# Fitting a minibinder to a DinG/DNA polymerase III protein

The surface covered by the binder combined an exposed strand, a neighbouring helix bearing an arginine, and a pair of phenylalanines contributed by the two. It belonged to a Bacillales protein annotated as ATP-dependent DNA helicase DinG/DNA polymerase-3 subunit alpha.

Target sequence: MENEIVTVIDIETTGLDPQHDHITEIAAIRAEVGPGGYIREIGRFQTYVSLPPGVEIPEFITELTGIKAEDLRGAPHIASAKTSLRRFSLESTVVAHNAPFDLSFIPLPLFTLGFACTRAMSRLIDPDENASLAPSCERYGIQLNGHHRAMNDVEATLQLYAVLKEKAEVNGITYRNVVVDSPERPLTYTPPGAIVRTIMKTKEAV

Starting binder, 81 residues: MTVEEALERAKHDRNPSAAAAELLKALLASGKAKVKVREILDEDGRKLIDYVIEYKGYTFYFPVDPETGSVMVNSYINPNN

Structure prediction before any mutation:
């Protein structure tokens, strides 16, 4: 049996730059994934994260995420959240829909089994299609609800991973520790040990 | 509220710290949970009070920051469920 233990993660942040922006929320699901799209949920992790002193949430981030500064008061420090996430994710493959983004904010501990990026898998498996989470889920009939956005995105990403893993293995596509780089969406962070694939998306103007 | 109600709310609640606090309270009040309390350190050396709770095949971890009272929820479903 070729089952895999994964931890699917999603983060919310004050912006896109890990050097200057900060995490506001972490959501994760730990699950067993196996042949034929088998999924068994093992556990969940969810927390807000307090901001460093003097850091504000830009108004457009609050509009996008629904997270207000008052929601973060009393939330754990980032060091505490990372420590807890590390324990939660031990002995698993970390999965995210855009793993370079999440891993640029949360570098994983030595005991992780590596990572998978469902956006990269979608680019390799469906090269002519939009690889964003919502279009990818739509192609495979996966429900993506917006009400609890971070955890709902994790739920959808877990379902998407199970589908894409099966397709990649059937077609002999290497997907573990793979990230994609392209002119229209350049790779800005390369996780340690990552395999970089450079691809061109022929359906869109470059 | 019951543990089962608090757990279901925790999956969908927009305030994860509040949901975690309610779940911890329900577990402690249930009379059916095995509770262990220990100190751990975060990456910056801050002390956390870690509630490790076994209930109906789940193992829950509630690291609590004693300075702010903030609570995180990890939940495990026993692999043999």
């Amino acid at each position: 049996m070729e089952n895999e233990i994964v931890t699917v993660i999603d983060i919310e942040t004050t912006g896109l730059d890990p050097q200057h922006d900060h995490i506001t929320e972490i959501a994760a699901i730990r699950a067993e994934v196996g042949p034929g799209g088998y999924i068994r949920e093992i556990g969940r992790f969810q927390t807000y994260v307090s901001l460093p002193p003097g850091v504000e949430i830009p108004e457009f981030i609050t509009e996008l995420t629904g997270i207000k500064a008052e929601d973060l008061r009393g939330a754990p420090h980032i060091a505490s959240a990372k420590t807890s996430l590390r324990r939660f994710s031990l002995e698993s493959t970390v999965v995210a829909h855009n793993a370079p983004f999440d891993l640029s904010f949360i570098p994983l501990p030595l005991f992780t089994l590596g990572f998978a990026c469902t956006r990269a898998m979608s680019r390799l498996i469906d090269p002519d299609e939009n690889a964003s989470l919502a279009p990818s889920c739509e192609r495979y009939g996966i429900q993506l609800n917006g009400h609890h956005r971070a955890m709902n995105d994790v739920e959808a990403t877990l379902q998407l991973y199970a589908v894409l893993k099966e397709k990649a293995e059937v077609n002999g596509i290497t997907y573990r520790n793979v990230v994609v780089d392209s002119p229209e969406r350049p790779l800005t962070y390369t996780p340690p040990g990552a395999i970089v694939r450079t691809i061109m998306k022929t359906k869109e103007a470059v | 509220m019951t543990v089962e109600e608090a757990l279901e709310r925790a999956k969908h609640d927009r305030n994860p710290s509040a949901a975690a606090a309610e779940l911890l309270k329900a577990l402690l009040a249930s009379g059916k949970a095995k509770v262990k309390v220990r100190e751990i350190l975060d990456e910056d050396g801050r002390k956390l009070i870690d509630y490790v709770i076994e209930y109906k095949g789940y193992t829950f971890y509630f690291p609590v920051d004693p300075e702010t009272g903030s609570v995180m929820v990890n939940s495990y479903i026993n692999p043999n469920n």

Binder residues 14–16 and 74–77 lay along target residues 42–48, while the binder's first three strands faced the target helix carrying S80 and R87. Below, target residues are labelled as such, and all others are the binder's. Each candidate was made from, and compared with, the best design up to that point, called the working design. All structures and outcomes were computed predictions, untested by experiment.

## 1. N15L

The predicted binding outlook for N15L was neutral. The loop asparagine had rested against target Y48, whereas leucine met target D71. One contact replaced another without evident benefit, and the edit was not kept.

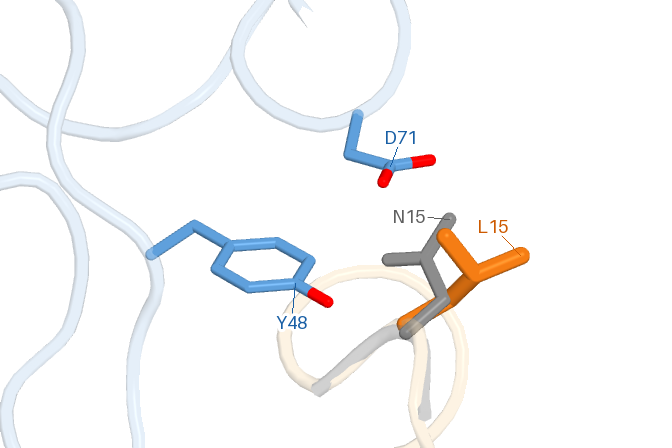
N15L near target Y48 and D71, with the old side chain gray, the new one orange and target residues blue. Here and below, any dashes link polar atoms that lie close in one sampled model; the text goes by what most predictions agree on, which may be fewer bonds.

## 2. D13A

The computed verdict on D13A was improved binding. Aspartate had only grazed target Q46; with alanine, the loop backbone hydrogen-bonded to target Q46 and R149. Nearby, K11 and H12 gained hydrogen bonds to target R44 and E155, respectively. Removing a poorly engaged charge may have let the loop settle. This candidate became the working design.

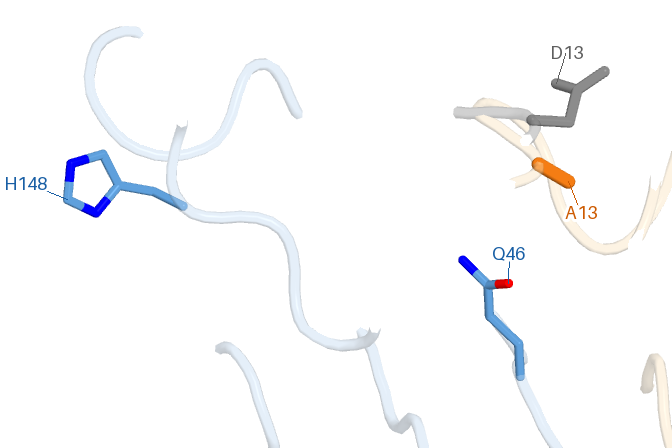
D13A beside target Q46 and H148.

## 3. P79D

Compared with the working design, P79D was predicted to preserve affinity. A salt bridge to target R40 replaced a backbone hydrogen bond to the same residue. Losses elsewhere, including the bond from K11 to target R44, may have offset the new charge pair. Proline stayed.

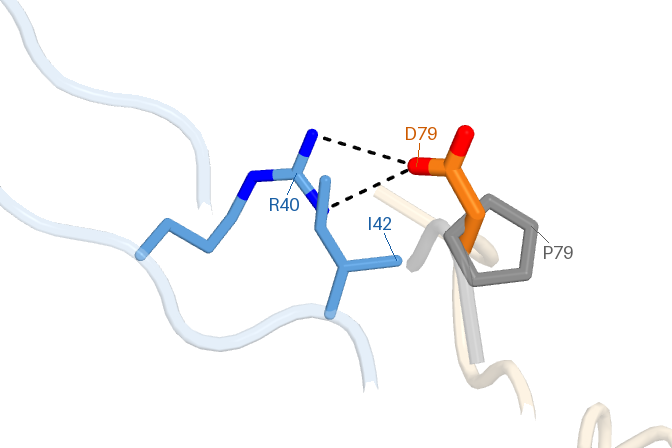
P79D with target R40 and I42.

## 4. D50S+S70T+N74E

For D50S+S70T+N74E, modelled affinity fell. Position 50 lost its salt bridge to target R87, position 70 its hydrogen bond to the backbone of target G74, and position 74 its backbone pairing with target Q46. The new glutamate merely brushed target R44. Any of these losses could have mattered, and the candidate was set aside.

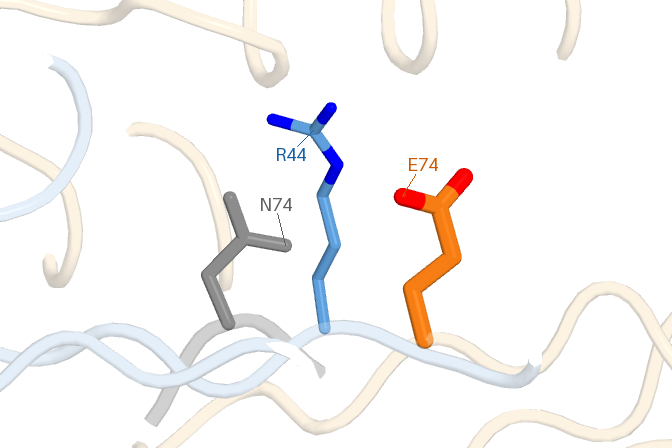
N74E near target R44, with the old binder laid onto the new pose.

## 5. D50T

According to the structural model, D50T decreased binding. Threonine suits strands but has no charge, so the salt bridge to target R87 disappeared, along with the contact between Y61 and that arginine. Like the serine before it, this suggested that the negative charge mattered. D50 was retained.

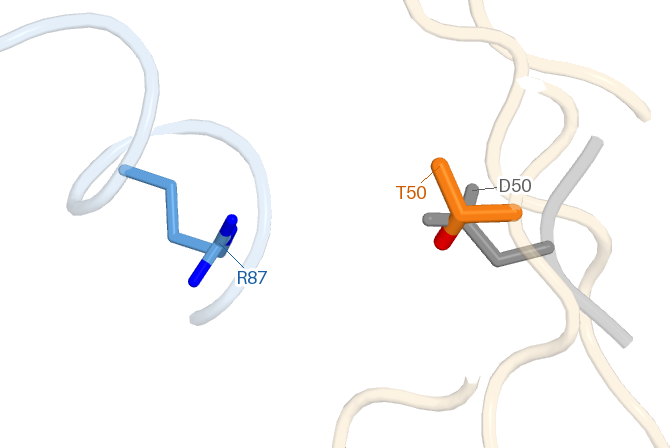
D50T opposite target R87.

## 6. M72R

The binding outlook for M72R was computed to be neutral. The loop methionine had touched target P76 and S80, its backbone bonding to target T47. Arginine instead lay along target G74, A75 and P76, bonding to the backbone of target G74 as S70 lost its own bond there. The exchange appeared even and was not adopted.

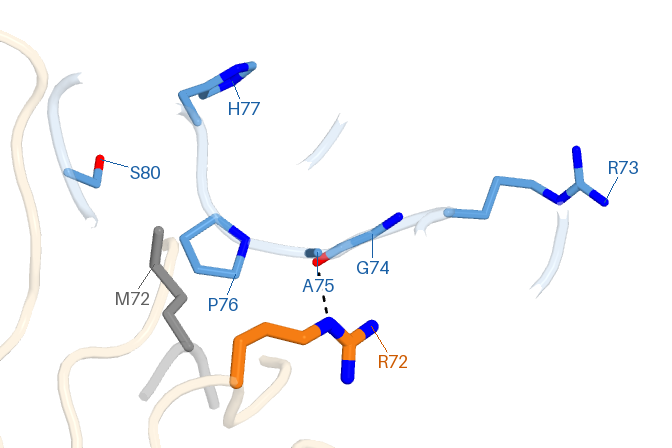
M72R beside target G74, A75, P76 and S80.

## 7. L41E+R46L+Y61D

The predicted verdict on L41E+R46L+Y61D was weaker binding. Position 41 remained marginal to the interface. L46 met target A79 but lacked arginine's hydrogen bond to target H77, and D61 lost the contact that the tyrosine had made with target R87, despite its complementary charge. The binder also shifted on the target, further obscuring each edit's share. None was kept.

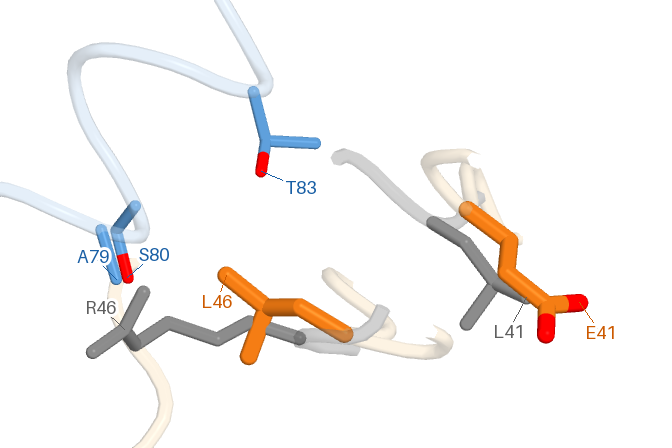
R46L and L41E near target A79, S80 and T83, with the old binder laid onto the new pose.

## 8. R46S

R46S was predicted to reduce affinity relative to the working design. From the second strand, arginine had both leaned on and hydrogen-bonded to target H77; serine made no lasting contact. The salt bridge between D50 and target R87 also vanished, suggesting that the long, polar side chain helped position the sheet. R46 stayed.

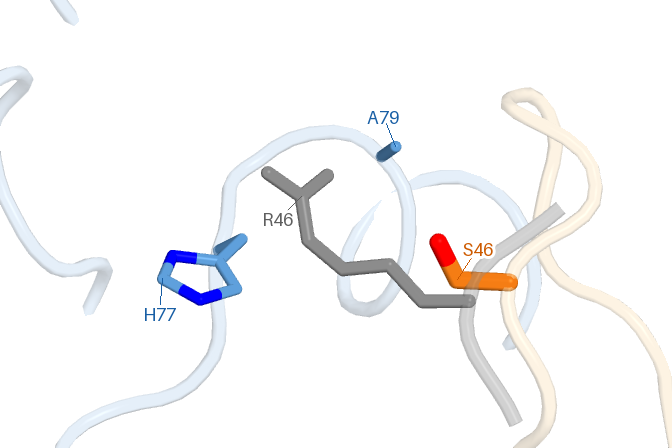
R46S with target H77 and A79.

## 9. S75I

For S75I, computed affinity rose sharply. Serine had touched target F45, whereas isoleucine paired backbone to backbone with target R44. M72 now reached target F45, and H12 met target M151. Isoleucine favors extended conformations and may have steadied the fourth strand, although the starting serine had made the same pairing, so that bond alone could not explain the gain. The edit joined D13A in the working design.

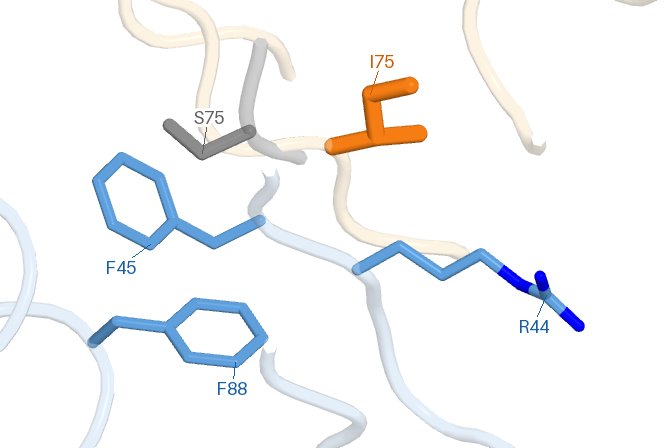
S75I near target R44, F45 and F88.

## 10. K11R+P63V+I75V

In the model, K11R+P63V+I75V greatly decreased binding. Position 11 lost its backbone hydrogen bond to target R44 and placed a positive charge near that arginine. H12 parted from target M151 and N152, and A13 lost its bond to target Q46. Position 63 remained peripheral, and V75 kept the backbone pairing. Repulsion may have displaced the loop, but no edit was tested alone. The candidate was dropped.

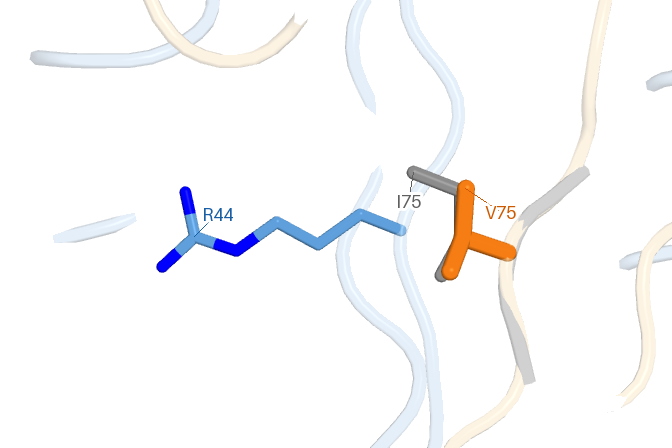
I75V beside target R44.

## 11. R14M

The expected effect of R14M on binding was neutral. Methionine kept the backbone hydrogen bond to target Y48 and added one to target R149. Because these bonds used the main chain, arginine's side chain seemed dispensable. The working design was unchanged.

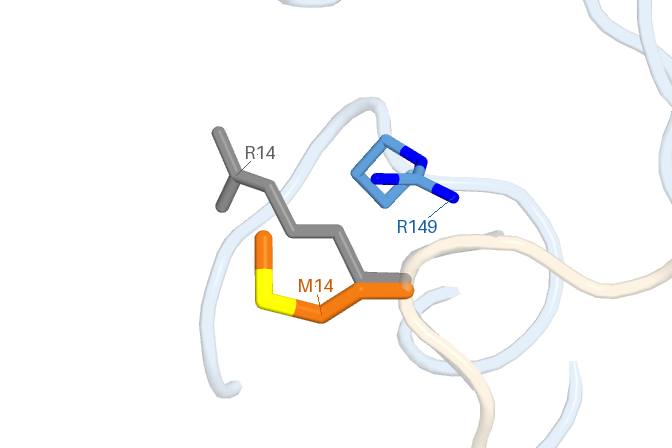
R14M near target R149.

## 12. R38G

The modelled verdict on R38G was steady binding. Glycine removed a positive charge close to target R87 and made no contact of its own. Perhaps the repulsion was weak, or glycine's flexibility in a strand cancelled the relief. R38 remained.

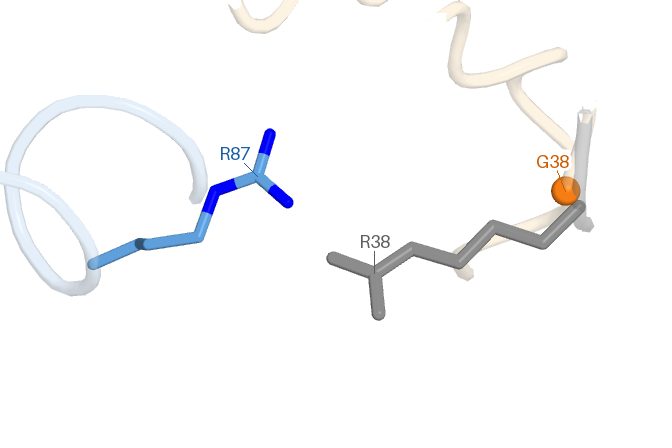
R38G with target R87.

## 13. H12K+S17N+N74E

H12K+S17N+N74E was predicted to enhance affinity over the working design. K12 preserved histidine's contacts with target M151 and N152 and added a salt bridge to target E155. Where serine had scarcely reached the surface, N17 hydrogen-bonded to target T47 and the backbone of target Y48. E74 stayed against target F45 and F88, bonded to target S84 and formed a salt bridge with target R87.

All three edits were carried forward, their separate contributions unresolved. N74E had formed no such bridge in candidate 4, suggesting that its role depended on the surrounding sequence.

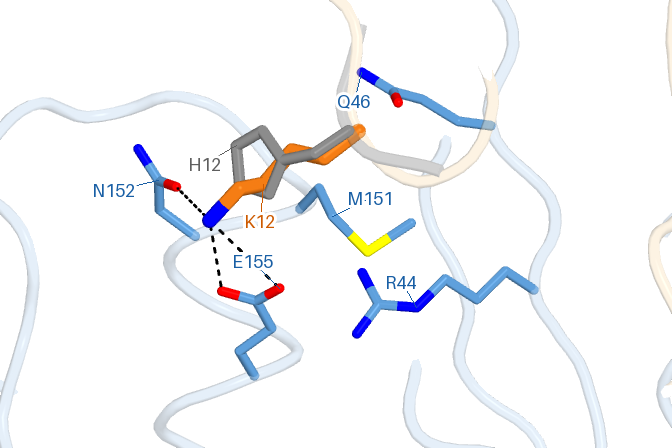
H12K among target M151, N152 and E155.

## 14. R14K+E43D+Y61F

For R14K+E43D+Y61F, predicted affinity stayed level. K14 kept the backbone bonds but lost the salt bridge that arginine by now made with target D71. D43 gave up contact with target K82 and gained a salt bridge to target R86. F61 still lay against target R87, suggesting that the ring mattered more than the hydroxyl. The edits were not retained.

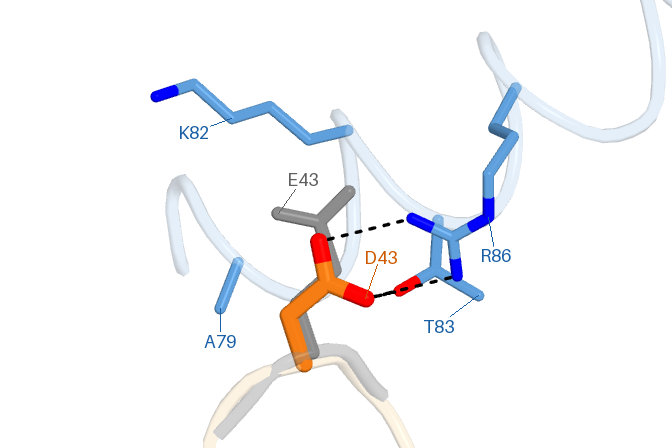
E43D near target K82, T83 and R86.

## 15. R14I

According to the model, R14I left binding essentially unaffected. Isoleucine kept the backbone bond to target Y48 and touched target H148, but gave up bonds to target G66, D71 and R149. Removing a like charge near target R149 may have compensated. The edit was not adopted.

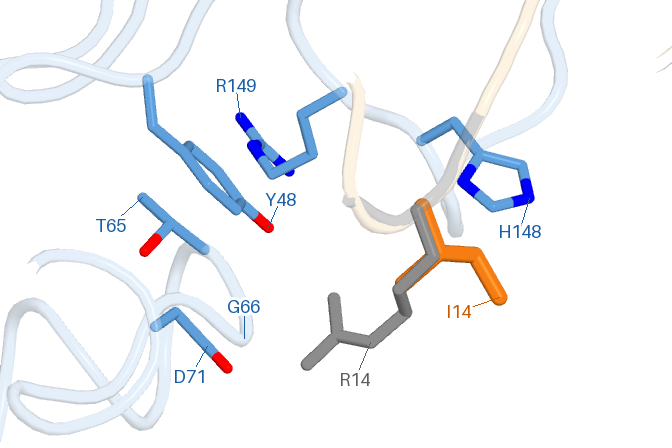
R14I among target Y48, G66, D71, H148 and R149.

## 16. L48Y

The predicted outlook for L48Y was little change in binding. Leucine and tyrosine both rested on target S80, so the larger ring found no additional partner, while E43 lost some contact with target T83. Leucine stayed.

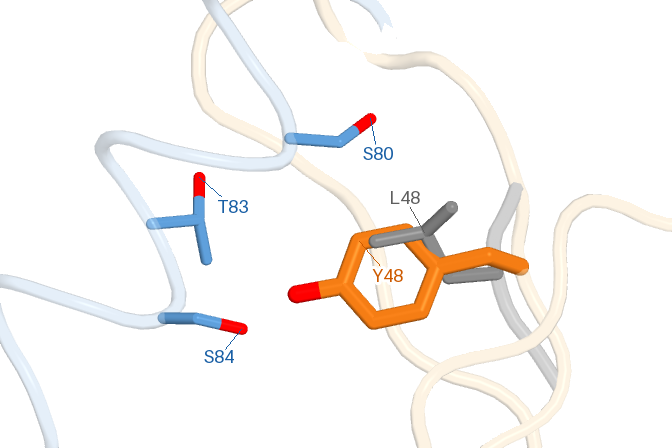
L48Y facing target S80, T83 and S84.

## 17. R14Q+D65I+E74P

The computed verdict on R14Q+D65I+E74P was much weaker binding. Q14 kept the backbone bonds, and I65 gained contact with target P76. P74 still touched target F45 and F88 but lost the hydrogen bond to target S84 and the salt bridge to target R87. Proline lacks a backbone NH and fits strands poorly, making it a plausible but unproven cause. The candidate was set aside.

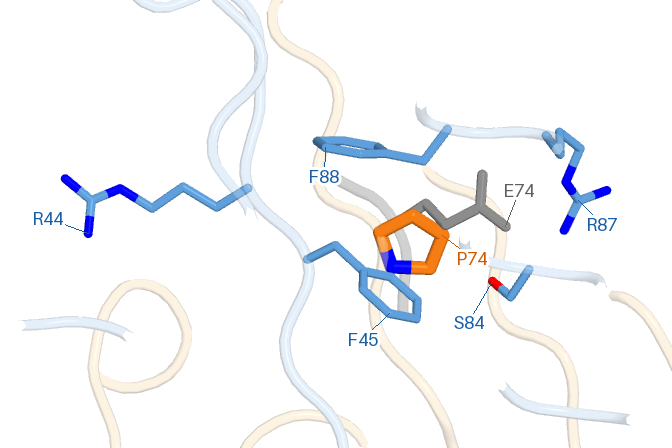
E74P near target F45, S84, R87 and F88.

## What this target wants from a binder

The best design was candidate 13, carrying H12K+D13A+S17N+N74E+S75I. Its interface was modelled with confidence, and it was predicted to bind far better than the start.

Final sequence: MTVEEALERAKKARNPNAAAAELLKALLASGKAKVKVREILDEDGRKLIDYVIEYKGYTFYFPVDPETGSVMVEIYINPNN

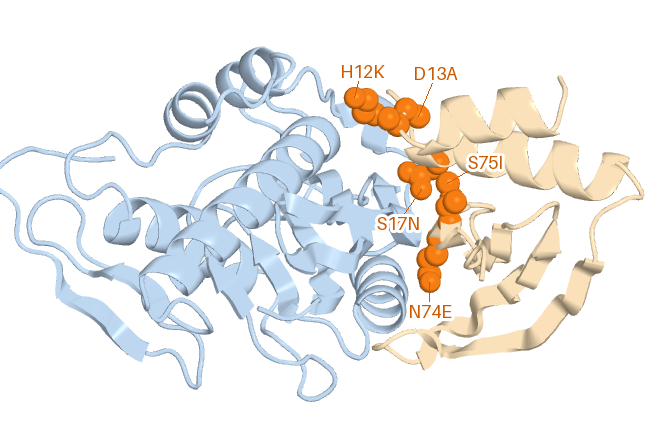
The final complex, with the target pale blue, the binder pale orange and side chains that differ from the start as orange spheres.

The predictions favored a binder that paired with the target's exposed strand and complemented the charges around it. Isoleucine at 75 gave the largest gain, while M72 covered target F45 and P76. The segment from 12 to 17 did best with a small, uncharged alanine at 13 and, as tested together with E74, a lysine at 12 facing target E155 and a hydrogen-bonding asparagine at 17.

Along the target helix, the favored arrangement surrounded target R87 with acids at 50 and 74 and an aromatic ring at 61, while R46 reached target H77. Position 14 accepted varied side chains, and 15, 38, 48, 72 and 79 each tolerated the replacement tried without benefit. The predictions argued against removing the charge at 50 or shortening R46. Less certainly, because they came in combinations, they also disfavored arginine at 11, aspartate at 61 and proline at 74.